The target is an unannotated protein from Actinomycetes, possibly just one domain of it.

Target sequence: MSADSPLPADPSVRRVDITELDILLPACIDMFTSEVGVSPVSGGAGAGYRARIAELIRSGRAFARVDGGRVVFKAEVGTVTEGVCQIQGVWVAPELRGRGLAEPGMAAIVGLARESIAPVVSLYVNDFNTAARKTYAAVGFEQVGTFATVLF

Starting nanobody, numbered sequentially along the chain: QVQLQESGGGLVQAGGSLRLSCTTSGLKMRAIVLSWFRQAPGEEREFVGAIDGRIGSTDYADSVKGRFTISRDNAKNTFYLQMNSLKTEDTAVYYCAAKIVVPWAPWEEPAYWGQGTQVTVSS

Structure prediction before any mutation:
């Protein structure tokens, strides 16, 4: 079972282009609301939030698979230190969850981040988030404490 | 729709103990840093301590280190401030405040604040 990792990377996952901001933004809003509990565009905050997503795109830190003009998988790099970057905001379109997109998508983002951002890829892991831990293990992440770090 | 509600304040004798609660709604605990502040009459608001809601790491002001402990209970959406060895100088209104700490947050860190709970330490 462990000998079957890492999974092949989804070749359709790529860097998001700035002209795709309007199709990426709904995925970002859905993910933020799910993780935080409030909408990032409520209370007149929409313009500020849009500008922050545009900054992620322009800095080369936003990655997605786009099918038929719609984002079906995305993640971004949030924190970068010398030699280490951190994956965040992993999201699969709700109607496609449970169909095996997450593992190949994560493998693709790890490869893209290592190629263009930093040689070591990490992410935060919640000790109580069993489903996410299974996905990370299948991709080849190794837990090294409170954080998970890729040892590829 | 975000709400923070402190409870557990009251009158306690010096050397005693008190536990404050901060119940949260409308925010995921793992997305915030929860801080405790206090304000005595005529003074500026003072940082007491904080806990990262995701990993549980804590930080404390020097004036309370070793006496106060911050903890969380994810099942109850509640953070706690355990105050031991209380001194009359600890008398204040105590506030909890939450800061969203995800990198893509659009807000310039306005903390969400509770209304406060009075702690009075008598000699």
């Amino acid at each position: 079972m462990s000998a079957d990792s890492p999974l092949p990377a989804d070749p359709s996952v790529r860097r998001v282009d700035i002209t795709e901001l309007d199709i990426l933004l709904p995925a970002c809003i859905d993910m933020f609301t799910s993780e935080v509990g409030v909408s990032p565009v409520s209370g007149g905050a929409g313009a500020g939030y849009r500008a922050r997503i545009a900054e992620l795109i322009r800095s080369g830190r936003a990655f997605a698979r786009v099918d038929g003009g719609r984002v079906v998988f995305k993640a971004e790099v949030g924190t970068v230190t010398e030699g280490v970057c951190q994956i965040q905001g992993v999201w699969v379109a709700p109607e496609l969850r449970g169909r095996g997109l997450a593992e190949p998508g994560m493998a693709a983002i790890v490869g893209l981040a290592r190629e263009s951002i930093a040689p070591v890829v990490s992410l935060y892991v919640n000790d109580f988030n069993t489903a996410a831990r299974k996905t990370y293990a299948a991709v080849g992440f190794e837990q090294v404490g409170t954080f998970a770090t890729v040892l590829f | 729709q975000v709400q923070l509600q402190e409870s557990g304040g009251g009158l306690v004798q010096a050397g005693g103990s008190l536990r404050l609660s901060c119940t949260t709604s409308g925010l995921k605990m793992r997305a915030i840093v929860l801080s405790w502040f206090r304000q005595a009459p005529g003074e500026e608001r003072e940082f007491v301590g904080a806990i990262d809601g995701r990993i549980g790491s804590t930080d404390y002001a020097d004036s309370v280190k070793g006496r106060f402990t911050i903890s969380r209970d994810n099942a109850k959406n509640t953070f706690y401030l355990q105050m031991n060895s209380l001194k009359t100088e600890d008398t204040a209104v105590y506030y909890c405040a939450a800061k969203i700490v995800v990198p893509w947050a659009p807000w310039e860190e306005p903390a969400y604040w509770g209304q406060g709970t009075q702690v009075t330490v008598s000699s």

All structures and effects on binding described here come from computational prediction, not from experiment.

The first variant combines I100A and W107N in the nanobody's CDR3. The starting design, which is the initial baseline, has no reliable placement on the target, so neither residue has contacts to report. Predicted binding is weaker. The variant also fails to settle into a pose, leaving the result unexplained, and both mutations are dropped.

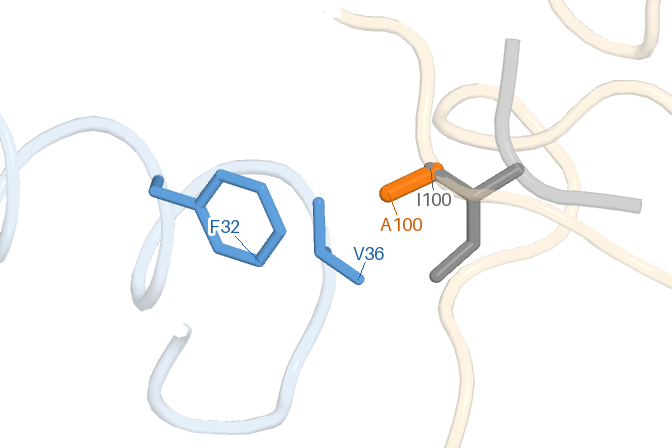
I100A with target F32 and V36, showing the old side chain in gray, the new one in orange and target residues in blue. In every panel, a dashed line is a polar contact in that particular model; the text goes by what most predictions agree on, which may be fewer bonds.

A31K puts a long, positively charged side chain in CDR1, where the alanine has no assignable contacts. This variant is predicted to bind more weakly. Its placement remains uncertain, so no structural reason can be given.

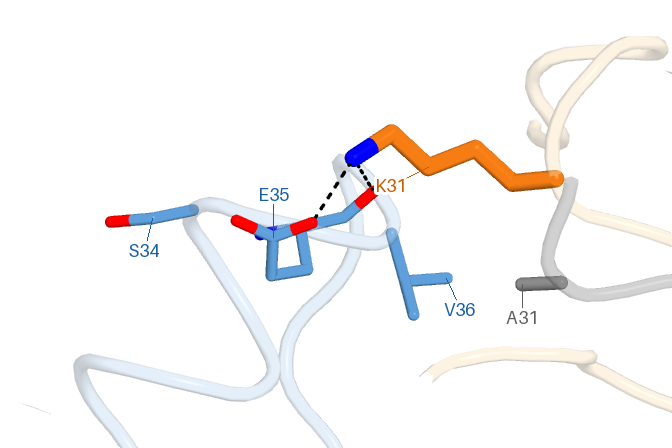
A31K with target S34, E35 and V36.

G26T replaces a CDR1 glycine, likewise without defined contacts. Predicted binding is much stronger, and the variant becomes the baseline. The nanobody now adopts a credible pose, with T26 hydrogen-bonded to the backbone of target G37. Threonine supplies a hydroxyl and restricts backbone motion, so it may both anchor and stiffen the loop.

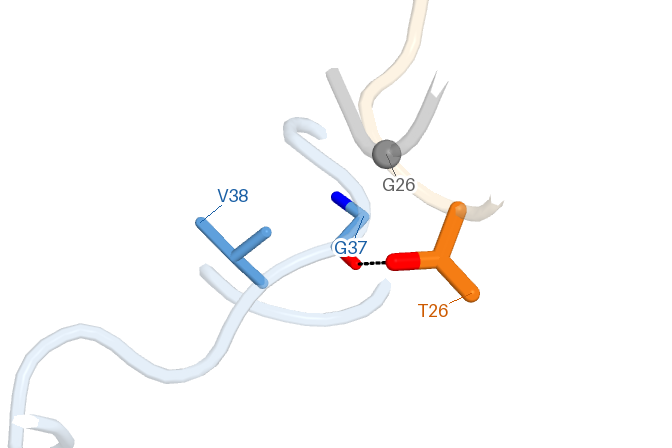
G26T beside target G37 and V38.

W104L changes a CDR3 tryptophan that lies against target M31, F32, E35, Q88 and Y124 and makes a backbone hydrogen bond to target R52. The mutation is predicted to stabilize the complex and is carried forward. Leucine only grazes target F32, Y49, R52, I53, L56, E76 and Q88, but the pose shifts: binder K28 meets target E35, binder V102 meets target F32, and binder P103 moves from target Y124 to Q88. Removing the bulky ring probably lets these other residues seat better.

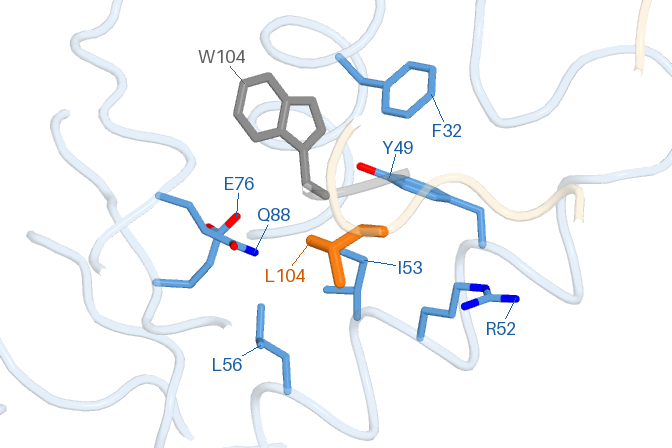
W104L among target F32, Y49, R52, I53, L56, E76 and Q88.

P103I replaces the CDR3 proline now resting on target Q88. The variant is predicted to bind much more weakly. Isoleucine makes only glancing contacts, and the nanobody shifts. Despite some gains elsewhere, binder V102 and A105 leave target F32, and binder R30 leaves target F128. The proline ring may hold the loop in a shape that fits this surface.

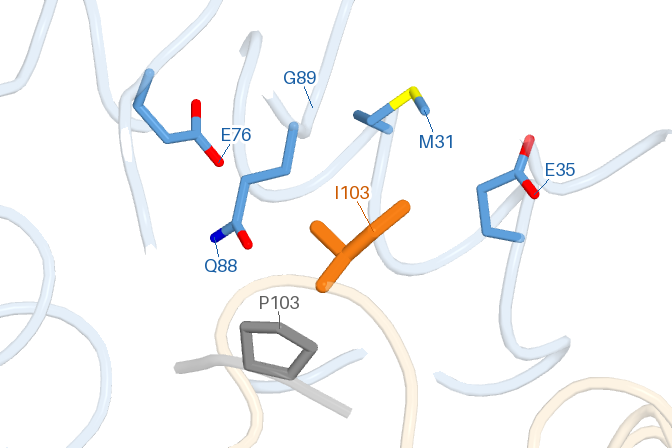
P103I with target M31, E35, E76, Q88 and G89.

Y112S, at the end of CDR3, exchanges a tyrosine lying against target V38 for a small polar residue. It is predicted to be damaging. Serine has no lasting contact, binder Q3 also loses target V38, and the hydrogen bond from binder T26 to target G37 disappears. The aromatic ring seems to support this whole edge of the interface.

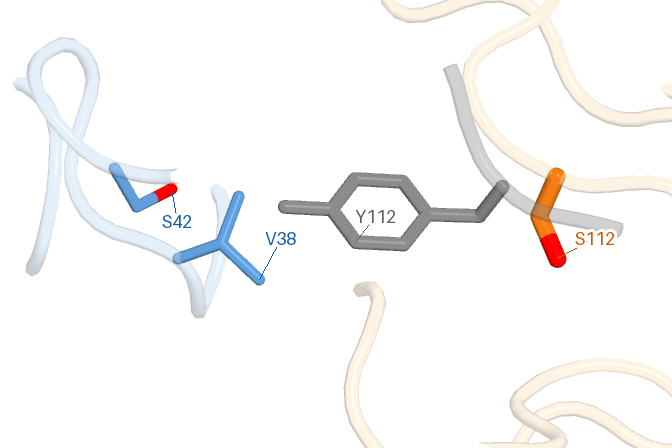
Y112S near target V38 and S42.

In CDR2, I55F alters an isoleucine that touches target F147. Predicted binding is about the same, and the baseline stands. Phenylalanine finds no consistent partner, suggesting that the original contact contributes little.

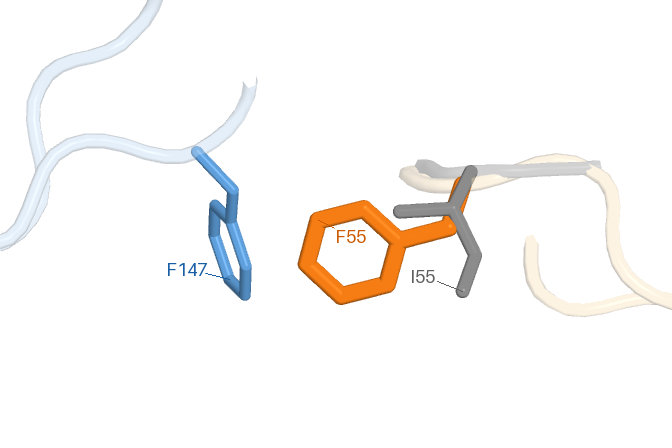
I55F with target F147.

P103S and A105Q together change CDR3 residues that sit against target Q88 and F32, respectively. The pair is predicted to destabilize the complex severely. Serine only brushes target M31, F32 and Q88, and glutamine scarcely reaches target R52. The pose shifts, creating some contacts but separating binder V102 from target F32 and V36, and binder K28 from target E35. Either lost rigidity or lost nonpolar packing could be responsible.

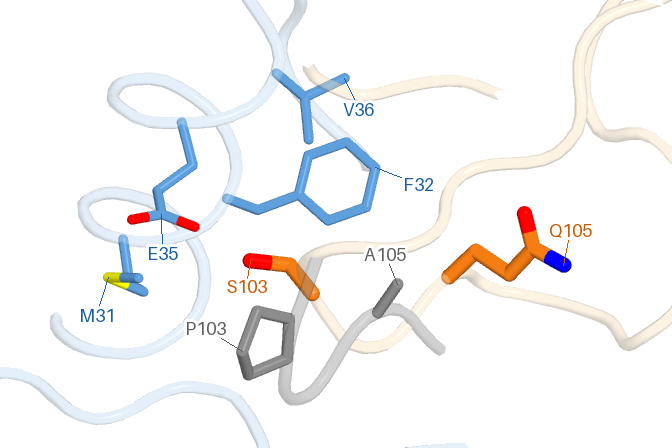
P103S and A105Q with target M31, F32, E35 and V36, the old binder superimposed on the new pose.

P103S alone replaces the proline on target Q88 while leaving binder A105 intact. Predicted binding is again much weaker, so the glutamine is not needed for a large loss. Serine merely skims target F32 and Q88. With both a polar and a hydrophobic replacement faring badly, proline's shape and backbone constraint are the likely requirement.

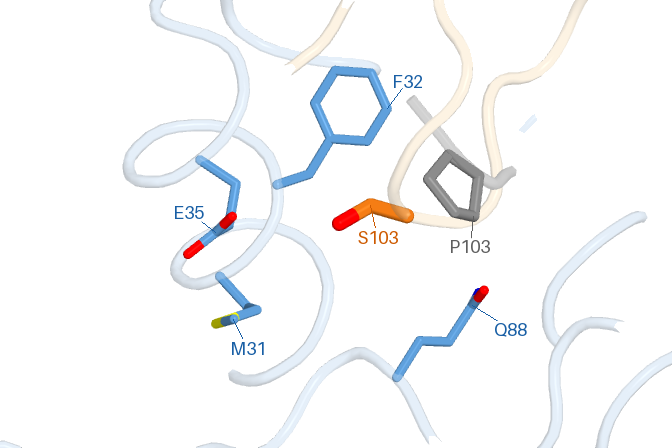
P103S with target M31, F32, E35 and Q88.

R30S shortens a CDR1 arginine that leans on target F128. The mutation is predicted to be tolerated, with no clear gain, and is not kept. Serine retains only a faint touch on that ring, so the contact appears dispensable.

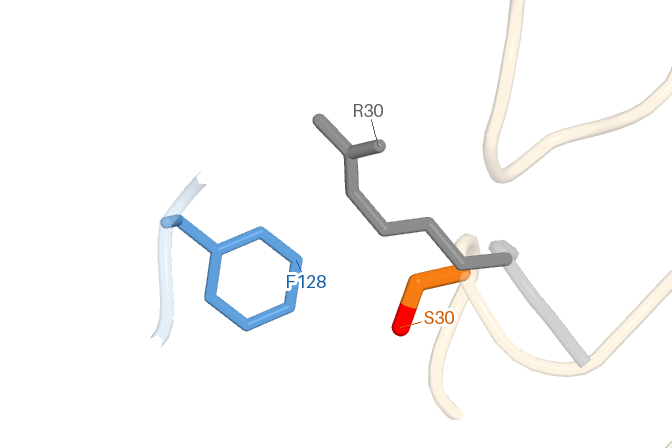
R30S beside target F128.

I100F enlarges a CDR3 residue in contact with target V36. This variant is predicted to bind far more weakly. Phenylalanine reaches both target V36 and V38, and binder L104 gains target L56, so the contacts do not explain the loss. A rigid ring may fit poorly where a branched aliphatic chain sits comfortably.

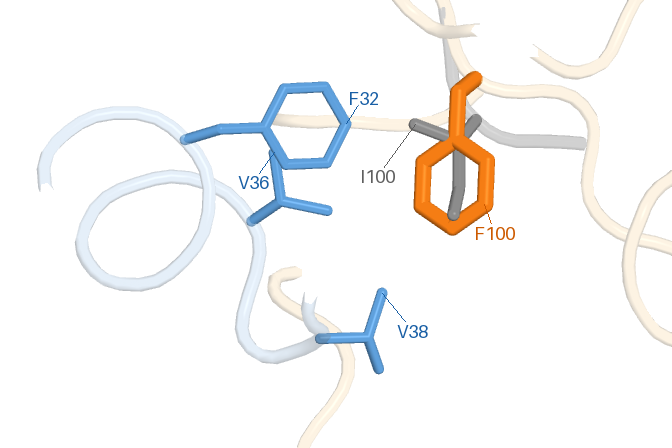
I100F with target F32, V36 and V38.

The next variant pairs A31F with W107H. The alanine touches target V36, while the tryptophan spans target F32, P40 and A45. The combination is predicted to be highly damaging. Binder F31 keeps target V36 and adds E35, but binder H107 only grazes target A45, and binder A105 loses target F32. Uncovering the nonpolar patch under the tryptophan is a plausible cause, though neither mutation is tested alone.

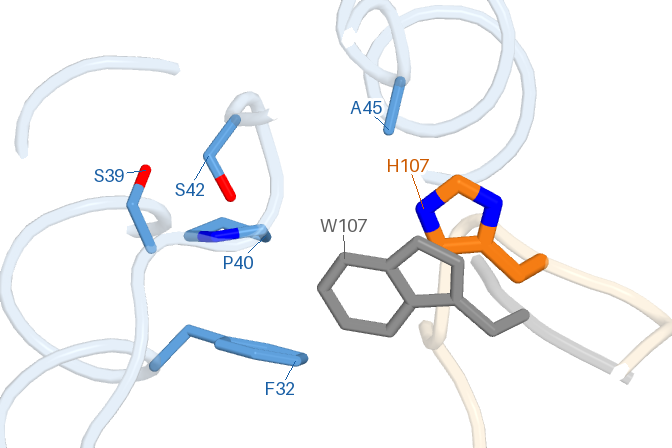
W107H with target F32, S39, P40, S42 and A45.

P106S replaces a CDR3 proline nestled against target P40, A45 and Y49. Predicted binding is far weaker. Serine hydrogen-bonds to target R52, but the proline's packing is gone, and neighboring binder W107 loses target P40 and A45. The new polar bond apparently cannot replace a ring that both covers nonpolar surface and positions the tryptophan.

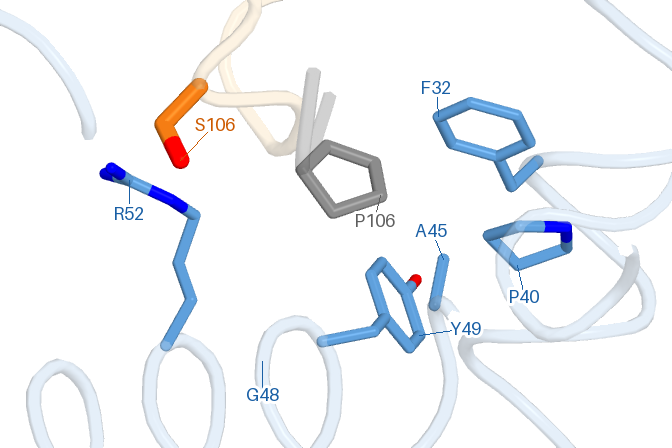
P106S with target F32, P40, A45, Y49 and R52.

R54Y and V102Y change a CDR2 arginine lying on target Y124 and a CDR3 valine touching target F32 and V36. The variant is predicted to bind more tightly, and both mutations enter the baseline. Binder Y54 rests against target N126 and hydrogen-bonds to the backbone of target D127. Binder Y102 keeps the valine's partners and adds target E35. Each broad ring could improve the fit, but their contributions cannot be separated here.

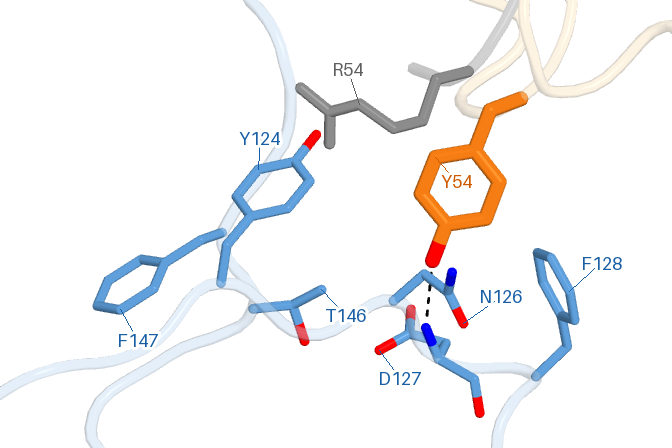
R54Y with target Y124, N126, D127 and F128.

A31W places a large aromatic at the CDR1 alanine that contacts target V36. Predicted binding is essentially unchanged, so alanine stays. Tryptophan keeps that contact and reaches target N126, while hydrogen bonds appear from binder K28 to the backbone of target S34 and from binder Y54 to target N129. There seems to be room for bulk here, but the extra contacts bring no evident benefit.

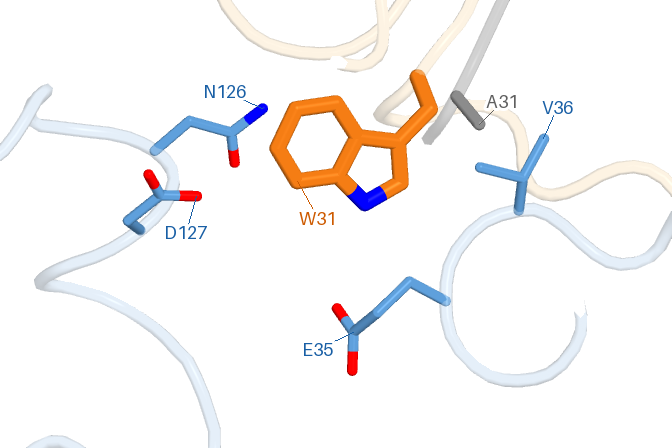
A31W with target E35, V36, N126 and D127.

I55F returns alongside Y102Q. In this baseline the isoleucine has no persistent contact, whereas the tyrosine covers target F32, E35 and V36. The pair is predicted to destabilize the complex. Binder F55 remains unengaged, and binder Q102 keeps target F32 and V36 but loses E35. Since I55F is neutral in an earlier baseline, loss of the tyrosine ring is the likelier cause.

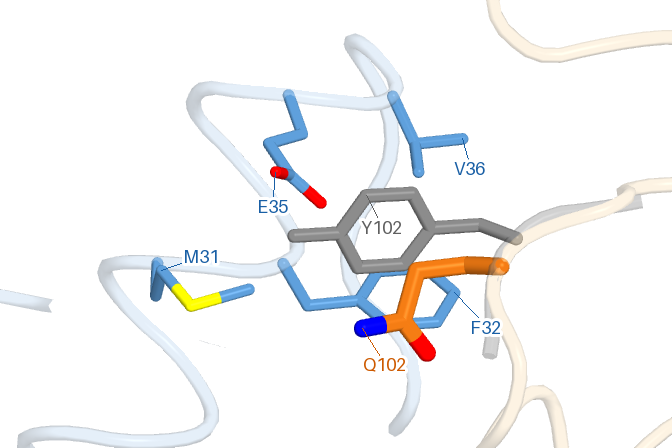
Y102Q with target M31, F32, E35 and V36.

The best design overall carries G26T, R54Y, V102Y and W104L. It has a confidently modelled interface and is predicted to bind much more tightly than the starting nanobody.

Final sequence: QVQLQESGGGLVQAGGSLRLSCTTSTLKMRAIVLSWFRQAPGEEREFVGAIDGYIGSTDYADSVKGRFTISRDNAKNTFYLQMNSLKTEDTAVYYCAAKIVYPLAPWEEPAYWGQGTQVTVSS

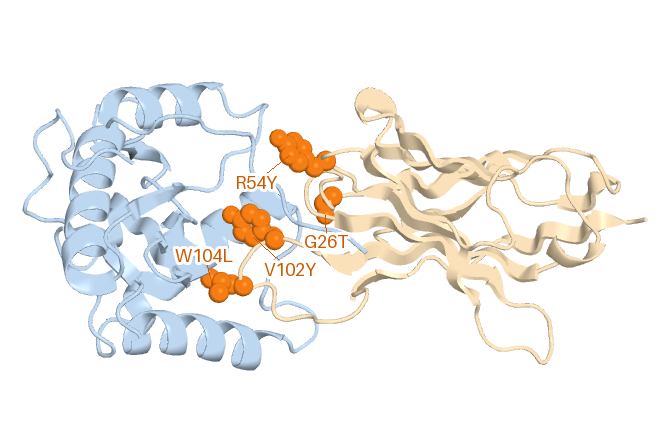
The final complex, with the target in pale blue, the binder in pale orange and the mutated side chains as orange spheres.

The predictions favor a binder whose CDR3 covers the largely nonpolar surface formed by target F32, V36, P40, A45 and Y49. That means a branched aliphatic residue at binder I100, prolines at 103 and 106, and leucine rather than tryptophan at 104. Tryptophan at 107 and tyrosine at 102 also appear useful, although that evidence comes from paired mutations. Beside this patch, target R52 forms a salt bridge with binder E108 and a hydrogen bond with the backbone of binder A105, neither tested in isolation.

Along target V36 to V38, the predictions favor a hydrogen-bonding threonine at binder 26 and an aromatic ring at binder 112, accompanied by packing from binder Q3 and L27 and a backbone hydrogen bond from binder K28. Binder Y54 may add a further hold at target N126 and D127, while binder positions 30, 31 and 55 each accept at least one substitution.

The changes to avoid are replacing either proline, putting phenylalanine at 100, shrinking the aromatic at 112 and, probably, shrinking those at 102 and 107. Added contacts alone are a poor guide: binder L104 gains target L56 in several variants with weaker predicted binding, and preserving the shape of CDR3 appears to matter more.